Interviewer: The target is a DUF4468 domain-containing protein from Bacteroidota: MNKLTLTVLGLCMTLFTFGQGKNQKKWDRVMSEMTKANQGDSISARSKAILEWSDFKMQPESGKDLHVYPELTFGVFTKKVNVWTGTITVESYGGIRRDLSWVKPEYKSQQLLDYLQLKYNISHYFAKKSEKEINSGKINAGNVNKINAIIEKHLDARDKALNEFDTESNFGNNAEALNTWKEKLSSNEI

The starting design is a 65-residue minibinder: MRRRLREMEEQLEKYKKMLEKVIDEIISDVGGDEEVKEELRKHYEEIAEVILKLWLILWRYFNRN

How does it sit?

Designer: Its first helix lies along the target helix running through Asn23 to Ala37. Its second, including Ile51, Trp55 and Tyr61, reaches from target Trp27 and Met34 across the strand residues Val76 and Phe77 to the helix bearing Glu152. All structures and binding effects here come from computation rather than measurement.

Interviewer: What does Val22Arg/Tyr44Phe do to the binder?

Designer: Predicted affinity falls, and the mutant has no reliable pose. Val22 rests against target Lys26, which arginine might repel, while Tyr44 touches target Trp27. Either substitution could be responsible.

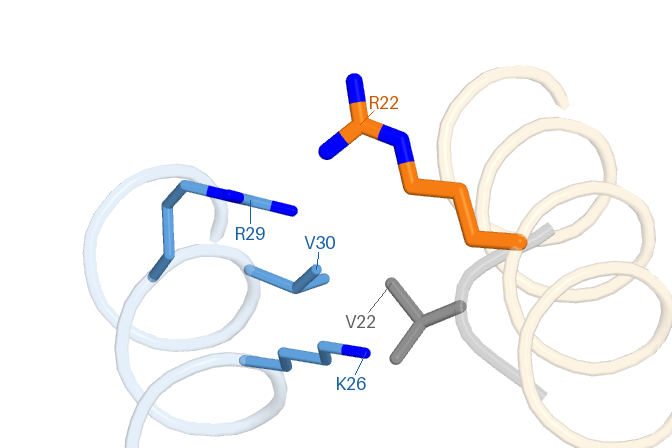
Val22Arg overlaid on the parent pose near target Lys26, Arg29 and Val30, with the old side chain gray, the new orange and target residues blue. Throughout, dashed lines are the polar contacts of just the one model drawn; the text goes by what most predictions agree on, which may be fewer bonds.

Interviewer: And Met18Lys/Val22Leu/Phe62Met?

Designer: Computed binding goes up, making this the parent sequence. Lys18 trades contact with target Val30 for a salt bridge to Glu33. Leu22 keeps target Lys26 and adds Trp27, while flexible Met62 gives up target Asn38 and reaches Phe77. Together they seem to outweigh a new approach of like charges, binder Arg64 and target Arg158.

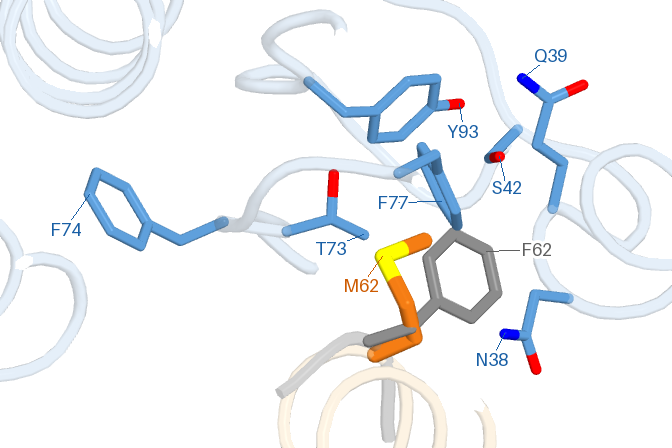
Phe62Met among target Asn38, Gln39, Thr73, Phe77 and Tyr93.

Interviewer: What about Tyr44Trp/Leu52Met/Asn65Lys?

Designer: It scores far below the parent sequence, with no dependable placement. Leu52 and Asn65 only graze the target, so I suspect tryptophan is too bulky where Tyr44 meets target Trp27 and Val83, though that is untested alone.

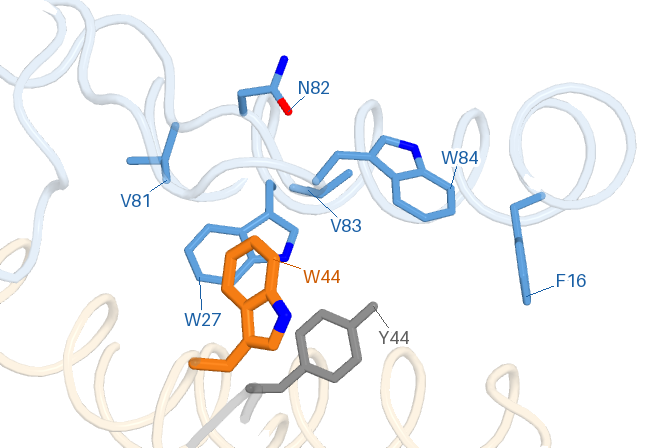
Tyr44Trp beside target Trp27, Val83 and Trp84.

Interviewer: How does Ile26Leu/Leu54Glu fare?

Designer: Predicted binding is much weaker, and the pose becomes uncertain. Ile26 touches target Asn23 and Trp27, and leucine there is a conservative exchange. The likelier cost is putting a charge where Leu54 meets hydrophobic target Ile147.

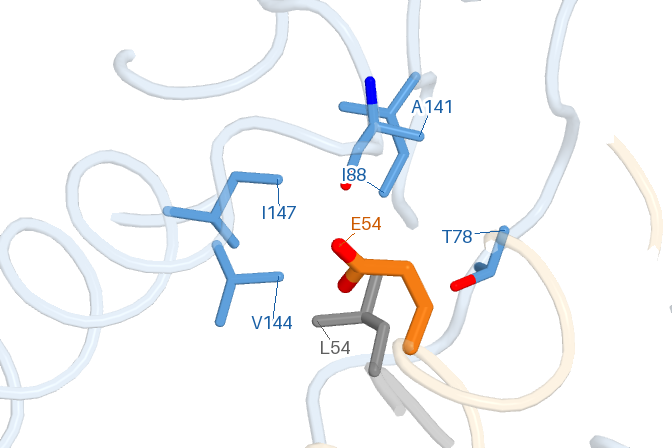
Leu54Glu near target Ala141, Val144 and Ile147.

Interviewer: And Val50Ala/Ile51Tyr/Leu58Phe?

Designer: Computed binding is essentially unchanged, so the parent sequence stays. Tyr51 gains hydrogen bonds to target Thr35 and the Met31 backbone but leaves Trp27. Phe58 adds target Thr78, Ile147 and Ile151, while Ala50 loses Gly142. The gains and losses may cancel.

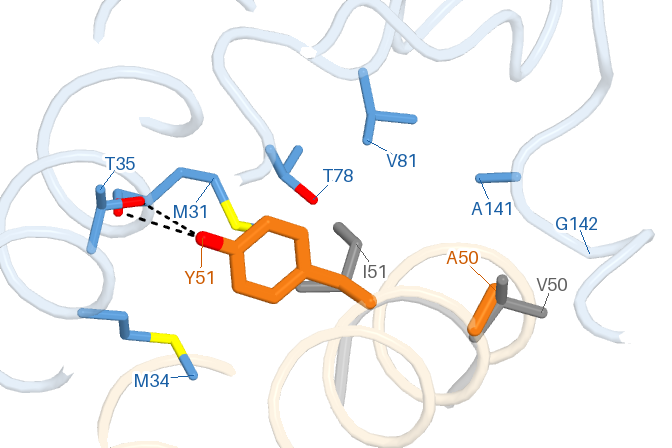
Ile51Tyr and Val50Ala with target Met31, Met34, Thr35 and Ala141.

Interviewer: What happens with Leu19Gln/Leu22Tyr/Met62Trp?

Designer: It is predicted to destabilize the complex greatly, leaving no trustworthy pose. Glutamine puts a polar group where Leu19 covers target Trp27 and Val30. The new rings may also crowd target Lys26 and Trp27 at one end, and Thr73 and Phe77 at the other.

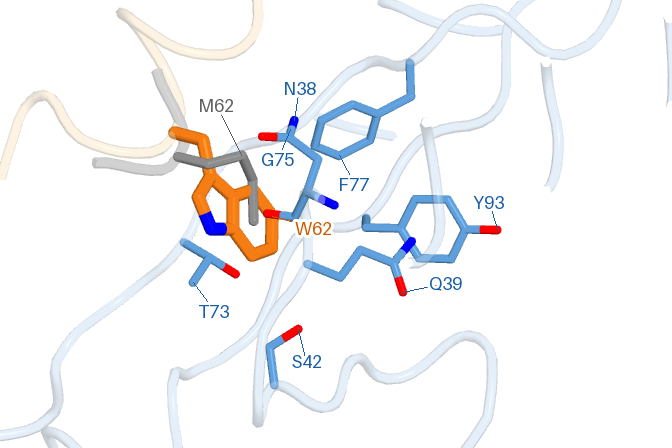
Met62Trp near target Gln39, Thr73, Phe77 and Tyr93.

Interviewer: And Glu25Lys?

Designer: Predicted affinity falls sharply, with no convincing pose. Glu25 forms a salt bridge with target Lys26, so the reversal presumably turns attraction into repulsion.

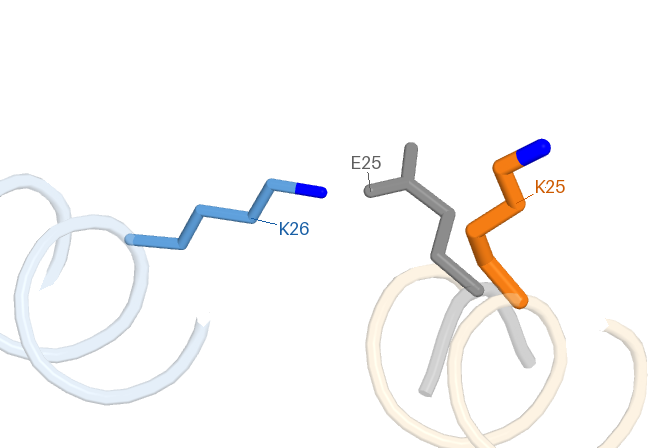
Glu25Lys overlaid on the parent pose beside target Lys26.

Interviewer: What about His43Leu/Trp59Asp?

Designer: Computed binding goes far down, and placement is uncertain. Leucine cannot make the hydrogen bond from His43 to the backbone of target Val83, and aspartate lacks the broad ring that Trp59 sets against target Asn38. Either loss could matter.

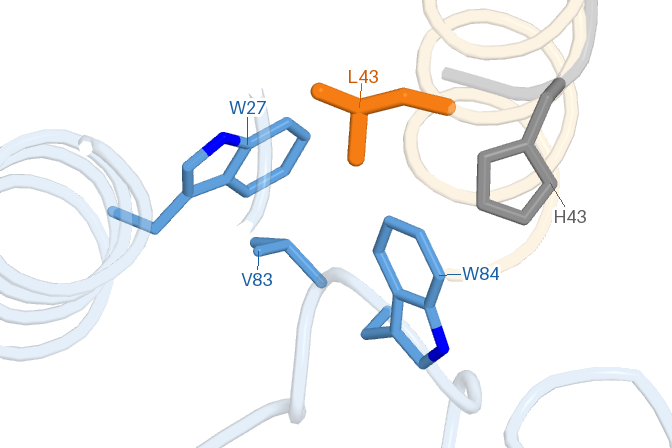
His43Leu overlaid on the parent pose near target Trp27, Val83 and Trp84.

Interviewer: How does Tyr15Lys/Glu25Tyr/Tyr44Leu compare?

Designer: It scores far below the parent sequence and has no reliable pose. Tyr15 lies across target Glu33, Met34 and Ala37, hydrogen bonding to the Glu33 backbone. The mutant removes that ring, the charge paired with target Lys26, and the ring against target Trp27 and Val83, so the causes are entangled.

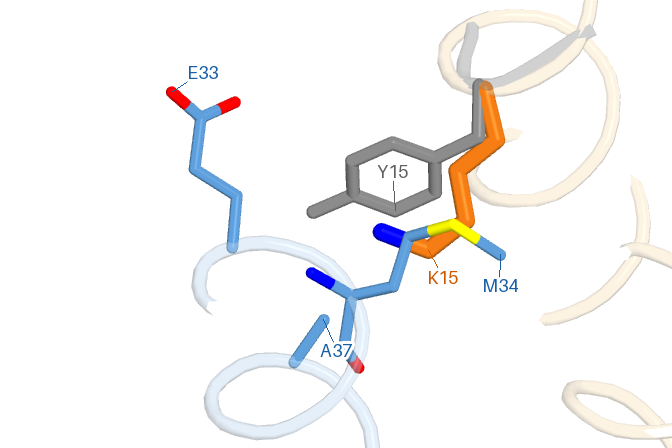
Tyr15Lys overlaid on the parent pose near target Glu33, Met34 and Ala37.

Interviewer: And Trp55Leu?

Designer: Predicted binding is far weaker, with no settled pose. Trp55 presses against target Met34 and Asn38 and hydrogen bonds to the Met34 backbone. Leucine offers less surface and no side-chain donor, which probably explains the loss.

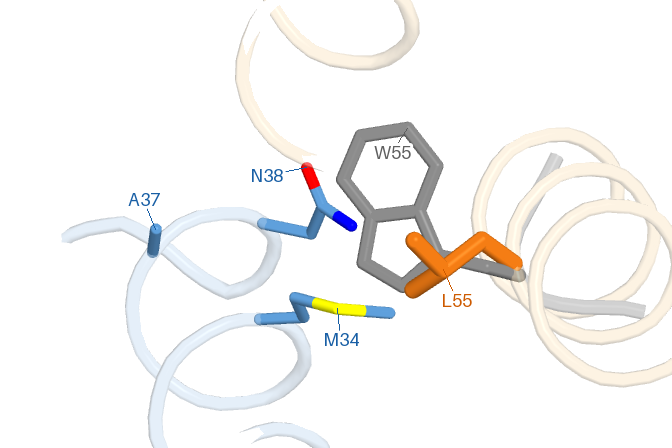
Trp55Leu beside target Met34, Ala37 and Asn38.

Interviewer: What does Leu58Gly do?

Designer: Predicted affinity rises greatly, and this becomes the parent sequence. Leu58 contacts target Val76 and Phe77, whereas glycine only brushes Asn38 and Val76. Binder Val50 gains target Ile88 and binder Ile57 gains Asn148, although Leu54 and Met62 each lose a contact. The helix may settle differently, but the contacts don't fully explain this, especially as the Phe58 mutant held level.

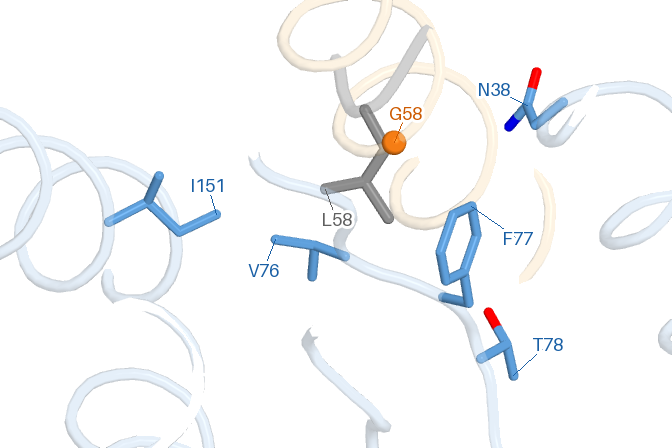
Leu58Gly near target Asn38, Val76 and Phe77.

Interviewer: And Lys18Asn/Arg60Asn/Tyr61Ser?

Designer: It is predicted to destabilize the complex severely. The salt bridges from Lys18 to target Glu33 and from Arg60 to target Glu152 disappear. Ser61 reaches target Phe74 and the Val76 backbone but abandons tyrosine's hold on Ile151, Glu152 and Leu155. Short, neutral side chains seem poor replacements here.

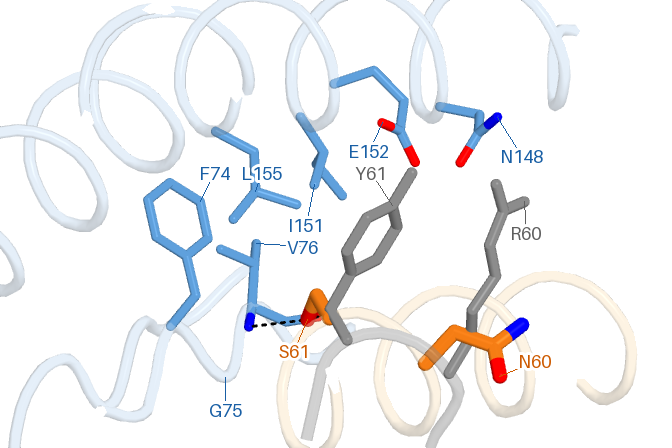
Tyr61Ser and Arg60Asn with target Phe74, Val76, Ile151, Glu152 and Leu155.

Interviewer: What about Leu22Phe/Ile26Phe/Arg64Trp?

Designer: Computed binding goes down steeply. Phe22 adds target Val30, but Phe26 leaves target Trp27 for Phe16, Gly19 and Gln20. Trp64 makes no lasting contact, where arginine pairs with target Glu152 and touches Leu155. The added rings apparently cannot repay those losses.

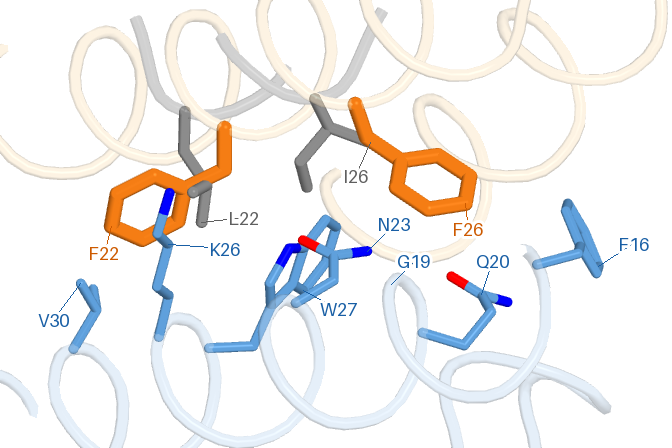
Leu22Phe and Ile26Phe with target Phe16, Asn23, Trp27 and Val30.

Interviewer: And Leu22Ala/Ile57Val?

Designer: Predicted binding is much weaker. Ala22 no longer reaches target Lys26 or Trp27, and Val57 merely skims the helix where isoleucine sits against target Ile147 and Asn148. Both side chains may be too short.

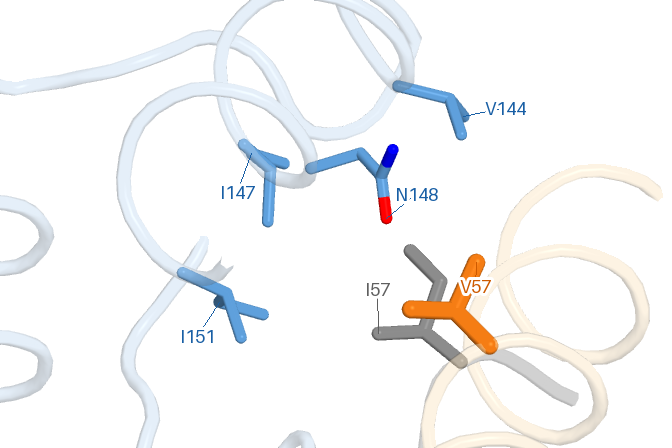
Ile57Val near target Val144, Ile147, Asn148 and Ile151.

Interviewer: How does Ile26Thr/Tyr44Leu fare?

Designer: It scores above the parent sequence and replaces it. Thr26 hydrogen bonds to target Asn23 and Trp27, where isoleucine offers only nonpolar contact, and it also touches Trp84, as does binder Val30. Leu44 loses a hydrogen bond to target Gln20 but stays on Trp27. The hydroxyl plausibly helps, though neither substitution is isolated. This also suggests that the earlier Tyr44Leu mutant suffered from its changes at 15 or 25.

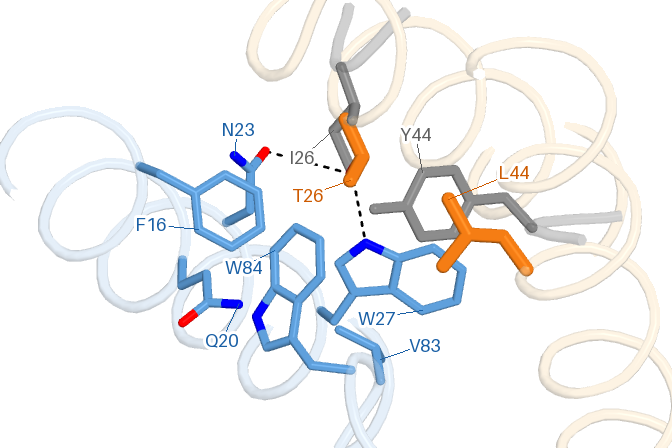
Ile26Thr and Tyr44Leu with target Gln20, Asn23, Trp27 and Trp84.

Interviewer: And Leu22Glu/Lys53Leu?

Designer: Predicted affinity holds roughly level, so the parent sequence is kept. Glu22 loses target Val30 but still lies against Lys26 and Trp27, and Leu53 touches target Val144 as lysine does. Reach may matter more than polarity at these positions.

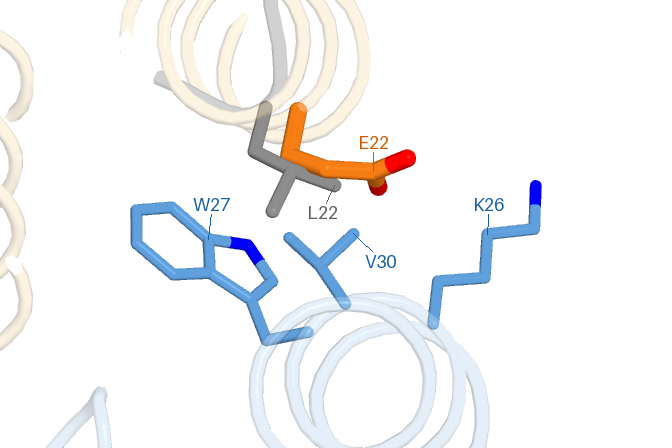
Leu22Glu beside target Lys26, Trp27 and Val30.

Interviewer: What about Lys18Tyr/His43Ile?

Designer: Computed binding goes down. Tyr18 exchanges the salt bridge to target Glu33 for contact with Val30. Ile43 touches target Leu11 but cannot make histidine's hydrogen bonds to the Val83 and Trp84 backbone. Nonpolar contact seems not to make up for these polar pairings.

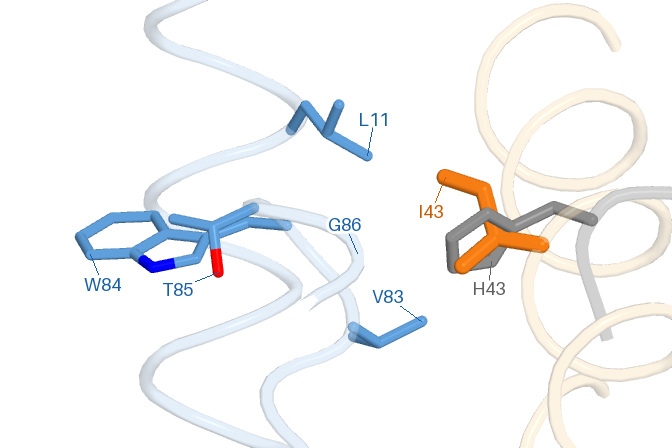
His43Ile near target Leu11, Val83 and Trp84.

Interviewer: Which design comes out best overall?

Designer: The one carrying Met18Lys/Val22Leu/Ile26Thr/Tyr44Leu/Leu58Gly/Phe62Met. Its predicted binding is far stronger than the starting design's, and its interface is modelled with confidence.

Its sequence is: MRRRLREMEEQLEKYKKKLEKLIDETISDVGGDEEVKEELRKHLEEIAEVILKLWLIGWRYMNRN

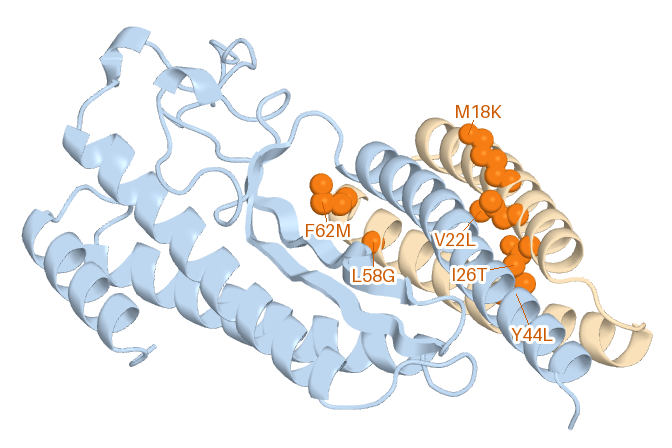
The final complex, with the target pale blue, the binder pale orange and side chains that differ from the start as orange spheres.

Interviewer: So what does this target want from a binder?

Designer: The predictions favor nonpolar cover for target Trp27 and Met34, supplied by binder Leu19, Ile23, Leu44 and Ile51, with aromatic rings at 15, 55 and 61. Single substitutions give the clearest support to tryptophan at 55, glutamate at 25 opposite target Lys26, and glycine at 58 facing the target's strands.

Grouped substitutions suggest positive charges at binder 18 for target Glu33 and at 60 and 64 for target Glu152. They also favor threonine at 26 and histidine at 43 for hydrogen bonding, a medium-length side chain at 22, and hydrophobic residues at 54, 57 and 62.

The predictions argue against reversing the charge at 25 or shrinking 55. More tentatively, avoid an acid at 54, shortening 22 and 57, stripping the polar partners at 18 and 43, and adding large rings just to gain contact.